# Side-chain swaps in a nanobody against a pPIWI-associating nuclease domain

The target, a predicted pPIWI-associating nuclease group 2 domain-containing protein from Alphaproteobacteria: MATENQSRQRQIAEAVQAQEVTDTEAWSALDALSGNTVVDTVETFLEEIRIDGDAFSGPLTWYVLLRYGQGNVDQLNTSESFPGGFEGHFEDGRPVIDRMSVDVSSFYE

The starting nanobody: EVQLVESGGGLVQAGESLRLSCAASGSTSSIHVMGWYRQPPGKQREGVAAILRTDRELYAESVKGRFAISKANAKNTVYLQMNSLRPEDTAVYYCKVDTIRDDYWGQGTQVTVSS

The predicted pose of the binder on its target:
């Protein structure tokens, strides 16, 4: 029971990590923050992934580089992190990520 | 659309100061970032300083401690205070603003620092 749940949580985290970040709903919010935003990584929290039947969800942290520089050398940049989440479901025993969200409100405070 | 009017450039001696101004007009409510860029003679344009909507200030390493960016929200104006100027600061300085949809550039103002 606990070992099987941990295995499914790892499977979900791997599916989250495999997502094309530019295809997510979160990307439009992140892309708007700078002229050349780069997503460095997305962190998942295995123990906080919730599984309810075929449905699952969990929190994320987005780590991004906001780039305001010009040309080949970008000197005007800053590293930021933003909280977010994901939702999905199992289909034929495979995790499918339905949504990935981000909360960028701290950028506009 | 946003229109930018730059002022404050000129010729100064090394060690002196200048203050650049850039007034934005038009659809200014969508501005998220205001910044200064420069193009030294024969070199690529480079970032100098930027100020975010949150008042967070970013600086190129070469100008930290000497230059200060600020803004006056009521006037939609960004400033660059340039202290302890050096001949290597000689460049055309450009104002840039970033909006949700687009970015906009000023026409540039020449800053020349003689030794």

The site on the target includes Tyr68, Gln70 and Leu76 in loops, Thr78 and Glu80 in a strand, and Leu33, Phe107 and Tyr108 in helices. The binder meets it with both CDR loops and framework. Residues are numbered sequentially along each chain, not by an antibody scheme.

All structures and binding effects here are computed, not measured. Every swap is in the binder, and each design is built from, and compared with, the best design so far.

## Design 1: Ala50→Trp, Arg53→Leu, Tyr59→Leu

Q: What do these CDR2 swaps do to target engagement?

A: Engagement is probably much weaker. Originally, Ala50 grazes target Leu76, Arg53 grazes target Tyr108, and Tyr59 lies lightly against target Gln75 and Leu76. The variant has no reliable bound pose. Tryptophan may be too bulky for alanine's space, but the three effects cannot be separated.

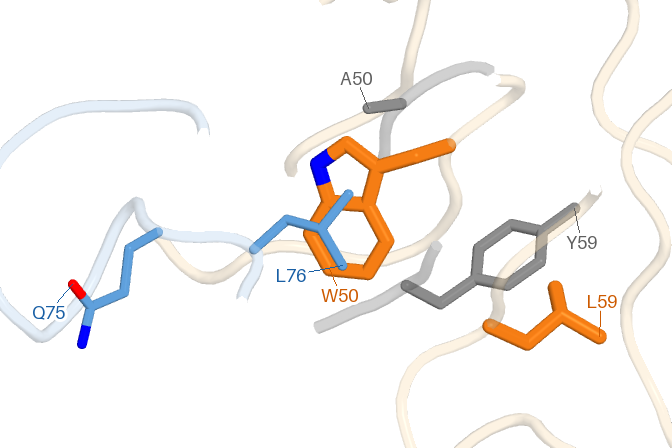
Ala50→Trp and Tyr59→Leu with target Gln75 and Leu76, showing old side chains in gray, new ones in orange and target residues in blue. Dashes in these pictures mark polar contacts in a single prediction; the discussion ignores those that don't recur across predictions.

## Design 2: His32→Tyr, Asp55→Asn

Q: Is this variant better, worse or the same at binding?

A: About the same, by prediction. In CDR1, His32 rests on target Tyr108, and the larger tyrosine also reaches target Phe107. Binder Leu52 loses its own contact with Phe107, which may cancel the gain. Position 55 in CDR2 makes no lasting contact either way.

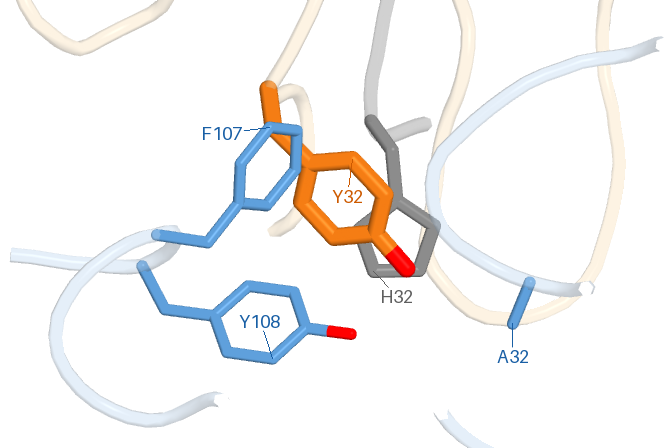
His32→Tyr with target Ala32, Phe107 and Tyr108.

## Design 3: Leu52→Gln

Q: Would you expect this swap to loosen the binder's hold?

A: No, the modelled hold is essentially unchanged. Leu52 in CDR2 lies against target Tyr68 and Phe107. Glutamine keeps the Phe107 contact and hydrogen-bonds to Tyr68, while binder Tyr37 and Trp105 stop packing against target Gln70. The new bond may simply offset the lost packing.

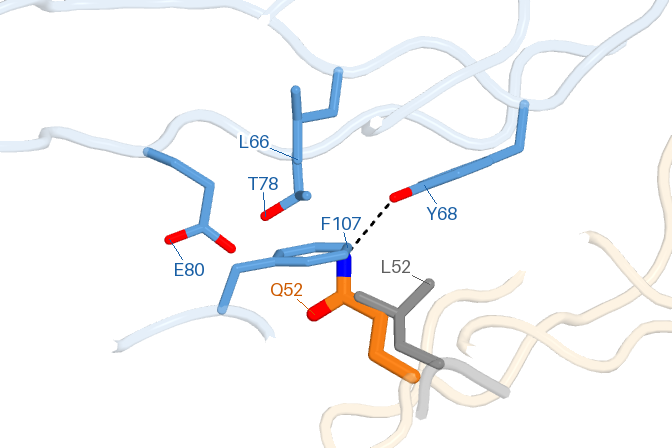
Leu52→Gln with target Leu66, Tyr68, Thr78, Glu80 and Phe107.

## Design 4: Leu58→Trp

Q: How does this swap affect engagement?

A: It probably weakens it greatly. Leu58 in CDR2 nestles against target Tyr68, Leu76 and Thr78, and with tryptophan no dependable pose emerges. Both side chains are hydrophobic, so the likely problem is that the broad, rigid ring does not fit.

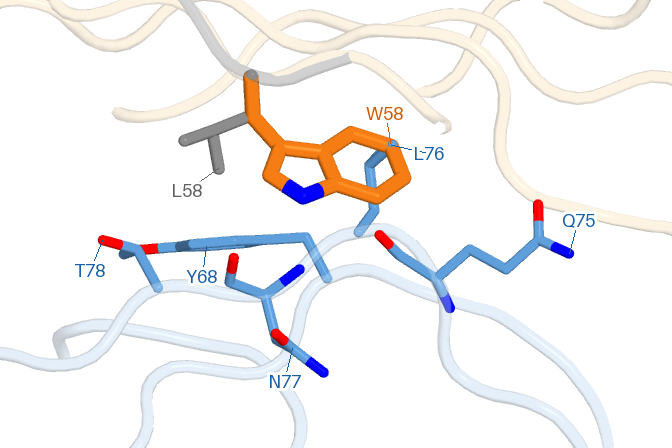
Leu58→Trp laid onto the earlier design's pose, with target Tyr68, Gln75, Leu76, Asn77 and Thr78.

## Design 5: Leu52→Val, Asp98→Glu

Q: Does this pair bind better, worse or the same?

A: Worse, as predicted. Leu52 contacts target Tyr68 and Phe107, while Asp98 in CDR3 only brushes that tyrosine. The variant's pose is uncertain. Valine may be too short to reach the rings, or glutamate may push its charge too close to them.

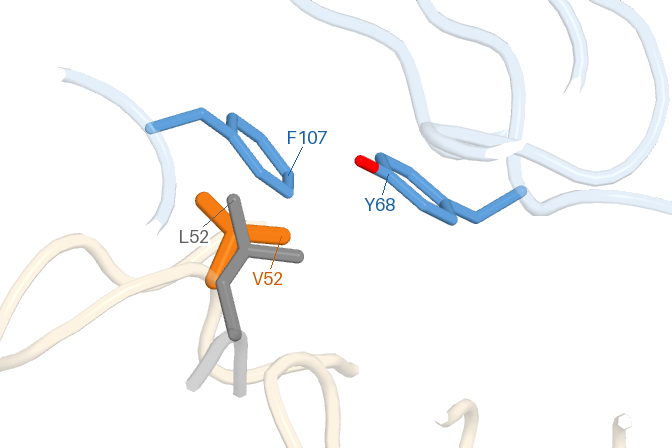
Leu52→Val with target Tyr68 and Phe107.

## Design 6: Thr54→Val, Arg56→Asn

Q: Should these CDR2 swaps loosen the hold?

A: No, the computed hold hardly changes. Thr54 rests on target Phe107, whereas valine only skims target Ser106, Phe107 and Glu109. Arg56 hydrogen-bonds to target Thr78 and forms a salt bridge with target Glu80. Neutral asparagine keeps only the hydrogen bond, and binder Leu58 adds a contact with target Asn77. The salt bridge appears dispensable.

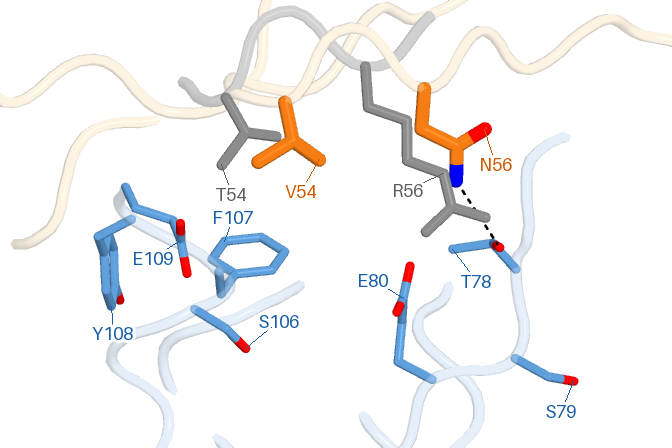
Thr54→Val and Arg56→Asn with target Thr78, Ser79, Glu80 and Ser106 to Glu109.

## Design 7: Val33→Ile, Arg56→Lys, Leu58→Gln

Q: What is the consequence of these swaps for engagement?

A: Probably far weaker engagement. Beforehand, Val33 in CDR1 and Leu58 both press on target Tyr68, and Arg56 bonds to target Thr78 and Glu80. Afterwards, the binder cannot be placed reliably. Lysine preserves the charge, so a polar amide at 58 or extra bulk at 33 seems the likelier cause, though neither is tested alone.

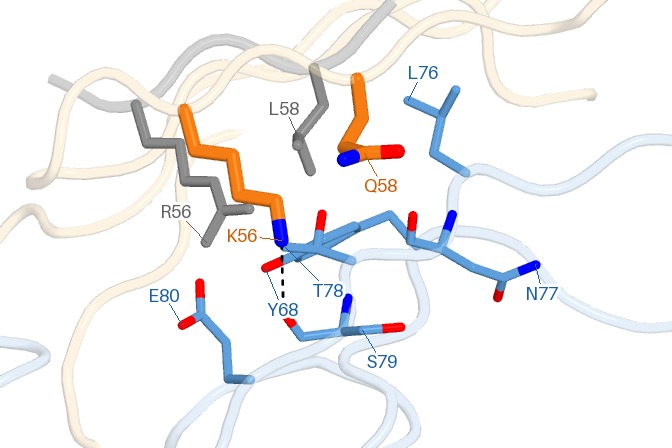
Leu58→Gln and Arg56→Lys with target Tyr68 and Leu76 to Glu80.

## Design 8: Leu52→Gln, Arg53→His

Q: Is binding better, worse or the same with this pair?

A: It is predicted to be worse. Arg53 only grazes target Tyr108, while histidine packs against it and hydrogen-bonds to its backbone. Binder Ile100 also reaches that ring. However, Gln52 retains only glancing contacts where leucine packed on target Tyr68 and Phe107, and binder Tyr37 and Trp105 lose target Gln70. Since Leu52→Gln alone is neutral, His53 or the combination seems responsible, perhaps by drawing the loop out of position.

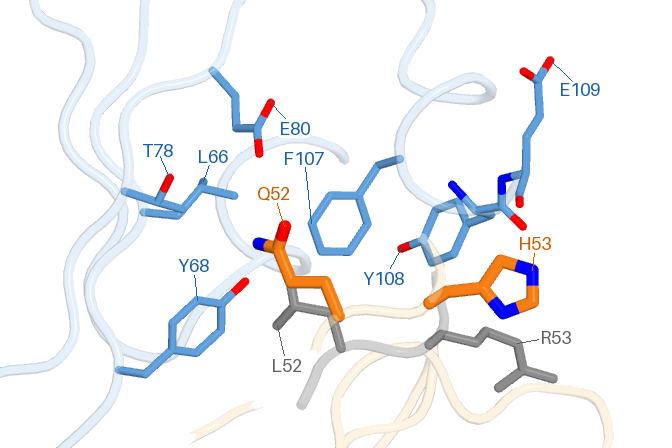
Leu52→Gln and Arg53→His with target Leu66, Tyr68, Thr78, Glu80 and Phe107 to Glu109.

## Design 9: Asp98→Tyr, Ile100→Arg

Q: Would you expect these CDR3 swaps to loosen the hold?

A: No, the predicted hold is much tighter. Asp98 scarcely reaches target Tyr68, but tyrosine packs against target Ser34 and Tyr68 and hydrogen-bonds to the latter's backbone. Ile100 has no steady partner, whereas arginine lies on target Tyr108, the kind of ring its flat, charged tip often favors. Binder Leu58 also gains target Asn77. Either swap could contribute, and both carry forward in what is now the best design so far.

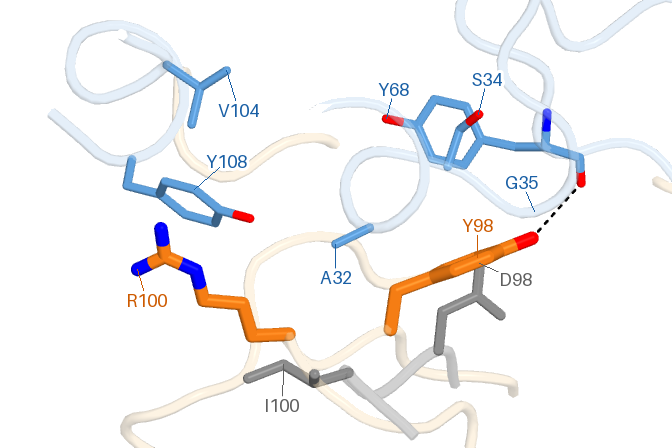
Asp98→Tyr and Ile100→Arg with target Ala32, Ser34, Gly35, Tyr68, Val104 and Tyr108.

## Design 10: Tyr98→Val

Q: What happens to engagement with this swap?

A: It probably weakens. Valine keeps none of tyrosine's contacts with target Ser34 and Tyr68. With binder Arg100 still present, this isolates a contribution from Tyr98, which stays. A small hydrophobic group apparently lacks the reach, and it has no hydroxyl for hydrogen bonding.

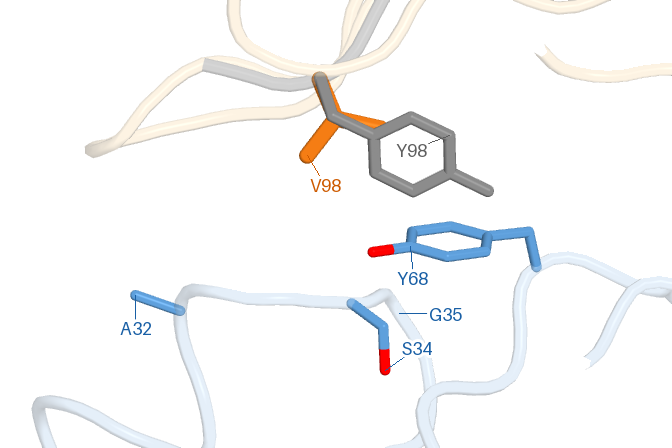
Tyr98→Val with target Ala32, Ser34, Gly35 and Tyr68.

## Design 11: Val33→Trp, Tyr59→His

Q: Does this variant bind better, worse or the same?

A: Far worse, by prediction. Val33 sits against target Tyr68, Tyr59 is only marginally involved, and the variant yields no trustworthy pose. Crowding at 33 would fit both this design and the one with isoleucine. Yet both designs that replace Tyr59 also fare badly, so the cause remains open.

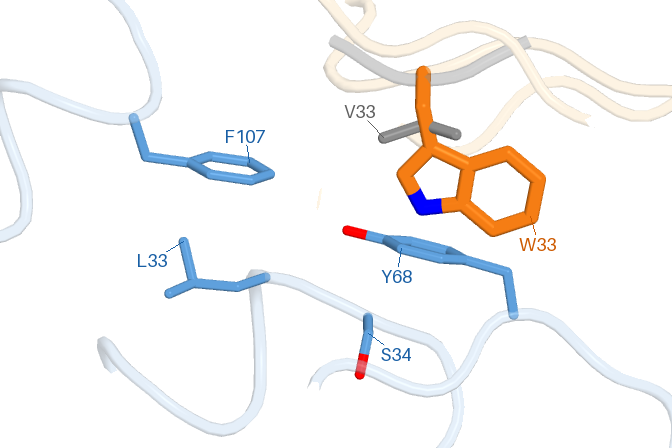
Val33→Trp laid onto the earlier design's pose, with target Leu33, Ser34, Tyr68 and Phe107.

## Design 12: His32→Phe

Q: Is this swap likely to loosen the hold?

A: No, it tightens the modelled hold. His32 by now touches target Phe107 and Tyr108, and phenylalanine adds target Leu33. A wholly nonpolar ring seems to suit this hydrophobic cluster. Tyrosine, tried earlier in a different background, carries a hydroxyl and does not pack on Leu33. The gain comes even though binder Arg56 loses its salt bridge with target Glu80. Phe32 joins the best design so far.

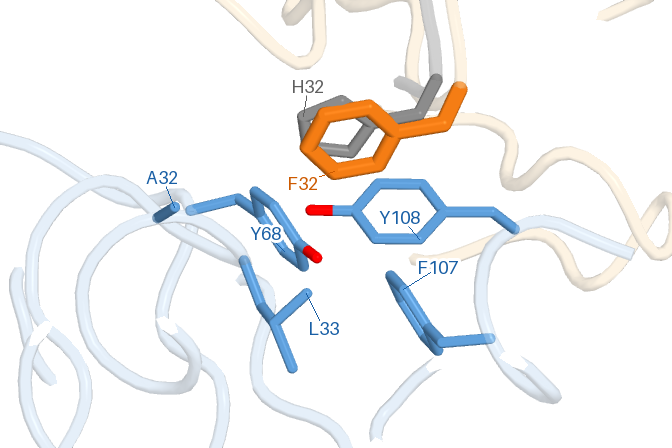
His32→Phe with target Ala32, Leu33, Tyr68, Phe107 and Tyr108.

## Design 13: Arg53→Lys, Thr54→Val, Arg56→Lys

Q: How do these CDR2 swaps change engagement?

A: They probably strengthen it. At this stage Arg53 packs on target Tyr108 and hydrogen-bonds to its backbone. Lysine does both and also contacts target Glu109, whose negative charge may suit it. Val54 brushes Glu109 where threonine had no steady contact, and Lys56 preserves the bond to target Thr78. The contact changes are modest and no single swap can take the credit. All three carry forward.

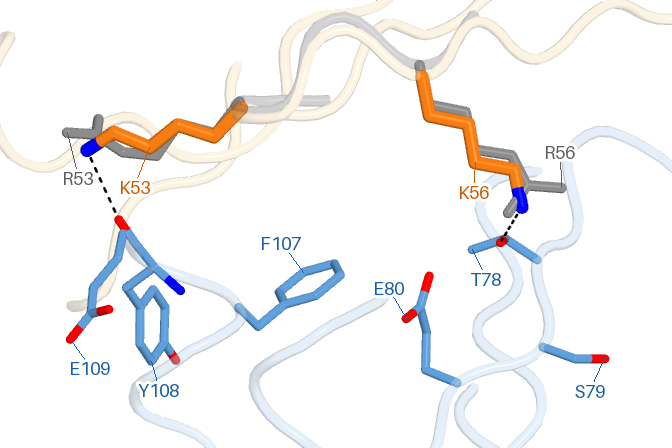
Arg53→Lys and Arg56→Lys with target Thr78 to Glu80 and Phe107 to Glu109.

## Design 14: Asp55→Gly

Q: Is binding better, worse or the same after this swap?

A: The same, or nearly so, in the prediction. Neither aspartate nor glycine keeps a contact with the target, so this side chain seems to matter little. Asp55 stays.

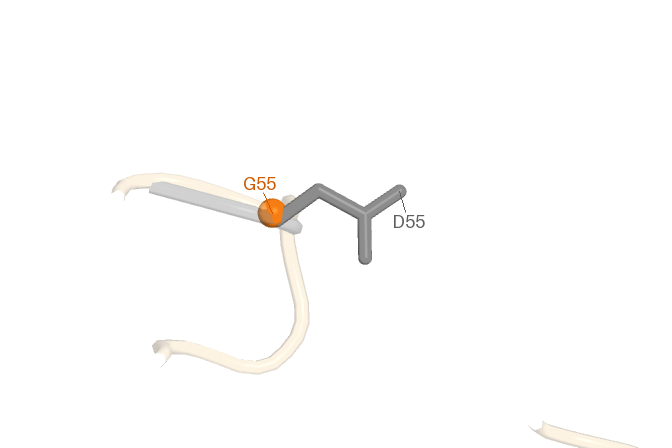
Asp55→Gly, with no target residue close enough to be drawn.

## Design 15: Val54→Arg, Asp102→Gly

Q: Would you expect this pair to loosen the hold?

A: No, the computed hold is about unchanged. Arginine, like valine, only skims target Glu109, and position 102 in CDR3 has no steady partner either way. Binder Leu52 regains target Tyr68, while binder Lys53 loses its bond to the backbone of target Tyr108, perhaps an even trade. Neither swap is kept.

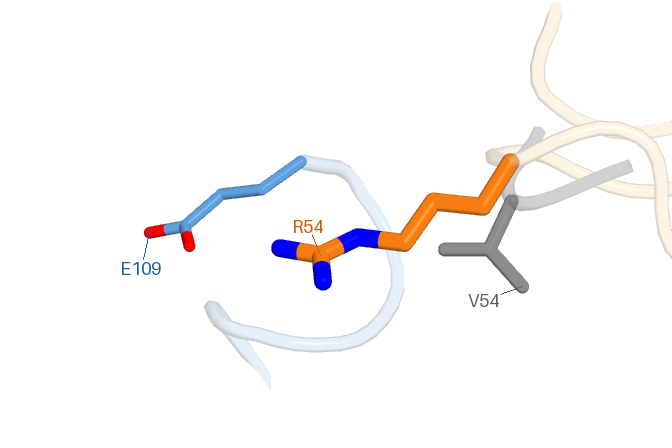
Val54→Arg with target Glu109.

## Design 16: Leu58→Gly

Q: What does this swap mean for engagement?

A: Probably a large loss. Leu58 bridges target Tyr68, Leu76, Asn77 and Thr78, and without its side chain no convincing pose remains. Glycine likely leaves a gap and makes the backbone more flexible. Together with the tryptophan result, this suggests a close requirement for size.

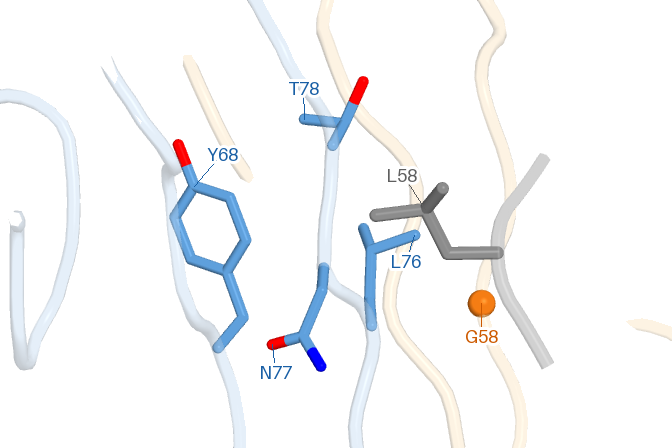
Leu58→Gly with target Tyr68, Leu76, Asn77 and Thr78.

## Design 17: Val54→Arg, Asp55→Gly, Asp103→Glu

Q: Is this variant better, worse or the same at binding?

A: It is predicted to be about the same. Where Val54 brushes target Glu109, arginine now forms a salt bridge with target Glu80. Position 55 and CDR3 position 103 remain without steady contacts. The charge pair brings no evident benefit, possibly because water competes for both partners. The swaps are not kept.

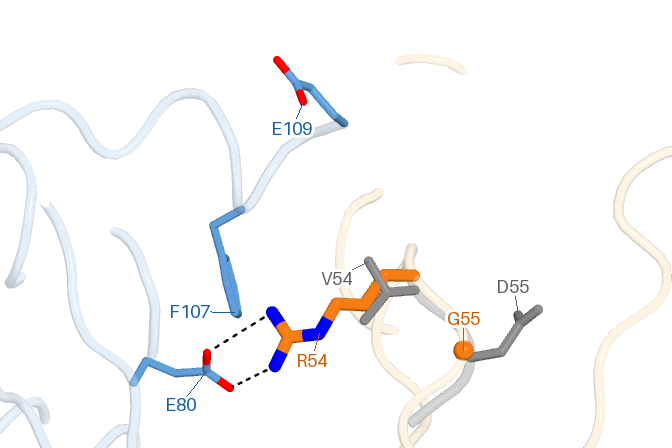
Val54→Arg and Asp55→Gly with target Glu80, Phe107 and Glu109.

## The final design

Design 13 is the best overall, with a confidently modelled interface and far better predicted binding than the start. It carries His32→Phe, Arg53→Lys, Thr54→Val, Arg56→Lys, Asp98→Tyr and Ile100→Arg.

Its sequence: EVQLVESGGGLVQAGESLRLSCAASGSTSSIFVMGWYRQPPGKQREGVAAILKVDKELYAESVKGRFAISKANAKNTVYLQMNSLRPEDTAVYYCKVYTRRDDYWGQGTQVTVSS

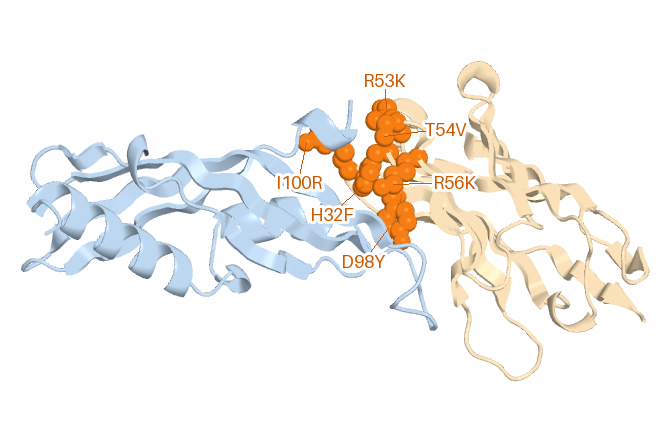
The whole final complex, with the target pale blue, the binder pale orange and side chains that differ from the start as orange spheres.

## What this target wants from a binder

The predictions favor close packing around target Tyr68. The binder supplies a leucine at 58, a long aromatic tyrosine at 98 and a compact valine at 33. Its framework extends the interface, with Tyr37 bonding to the backbone of target Tyr68, Tyr37 and Trp105 resting on target Gln70, and backbone hydrogen bonds reaching target Gly71, Asn72 and Gln75.

At target Leu33, Phe107 and Tyr108, the predictions favor a nonpolar ring at binder position 32, supported by Leu52. Long, positive side chains at binder 53 and 100 lie along target Tyr108, though their benefit is seen only alongside other swaps. Binder position 56 suits a hydrogen-bonding partner for target Thr78, while 54, 55, 102 and 103 appear tolerant.

The predictions argue against making binder Leu58 much larger or smaller, or shortening Tyr98. Less certainly, they disfavor added bulk at 33 or 50, valine at 52, a polar group at 58 and replacement of Tyr59. A salt bridge to target Glu80 offers no clear predicted advantage.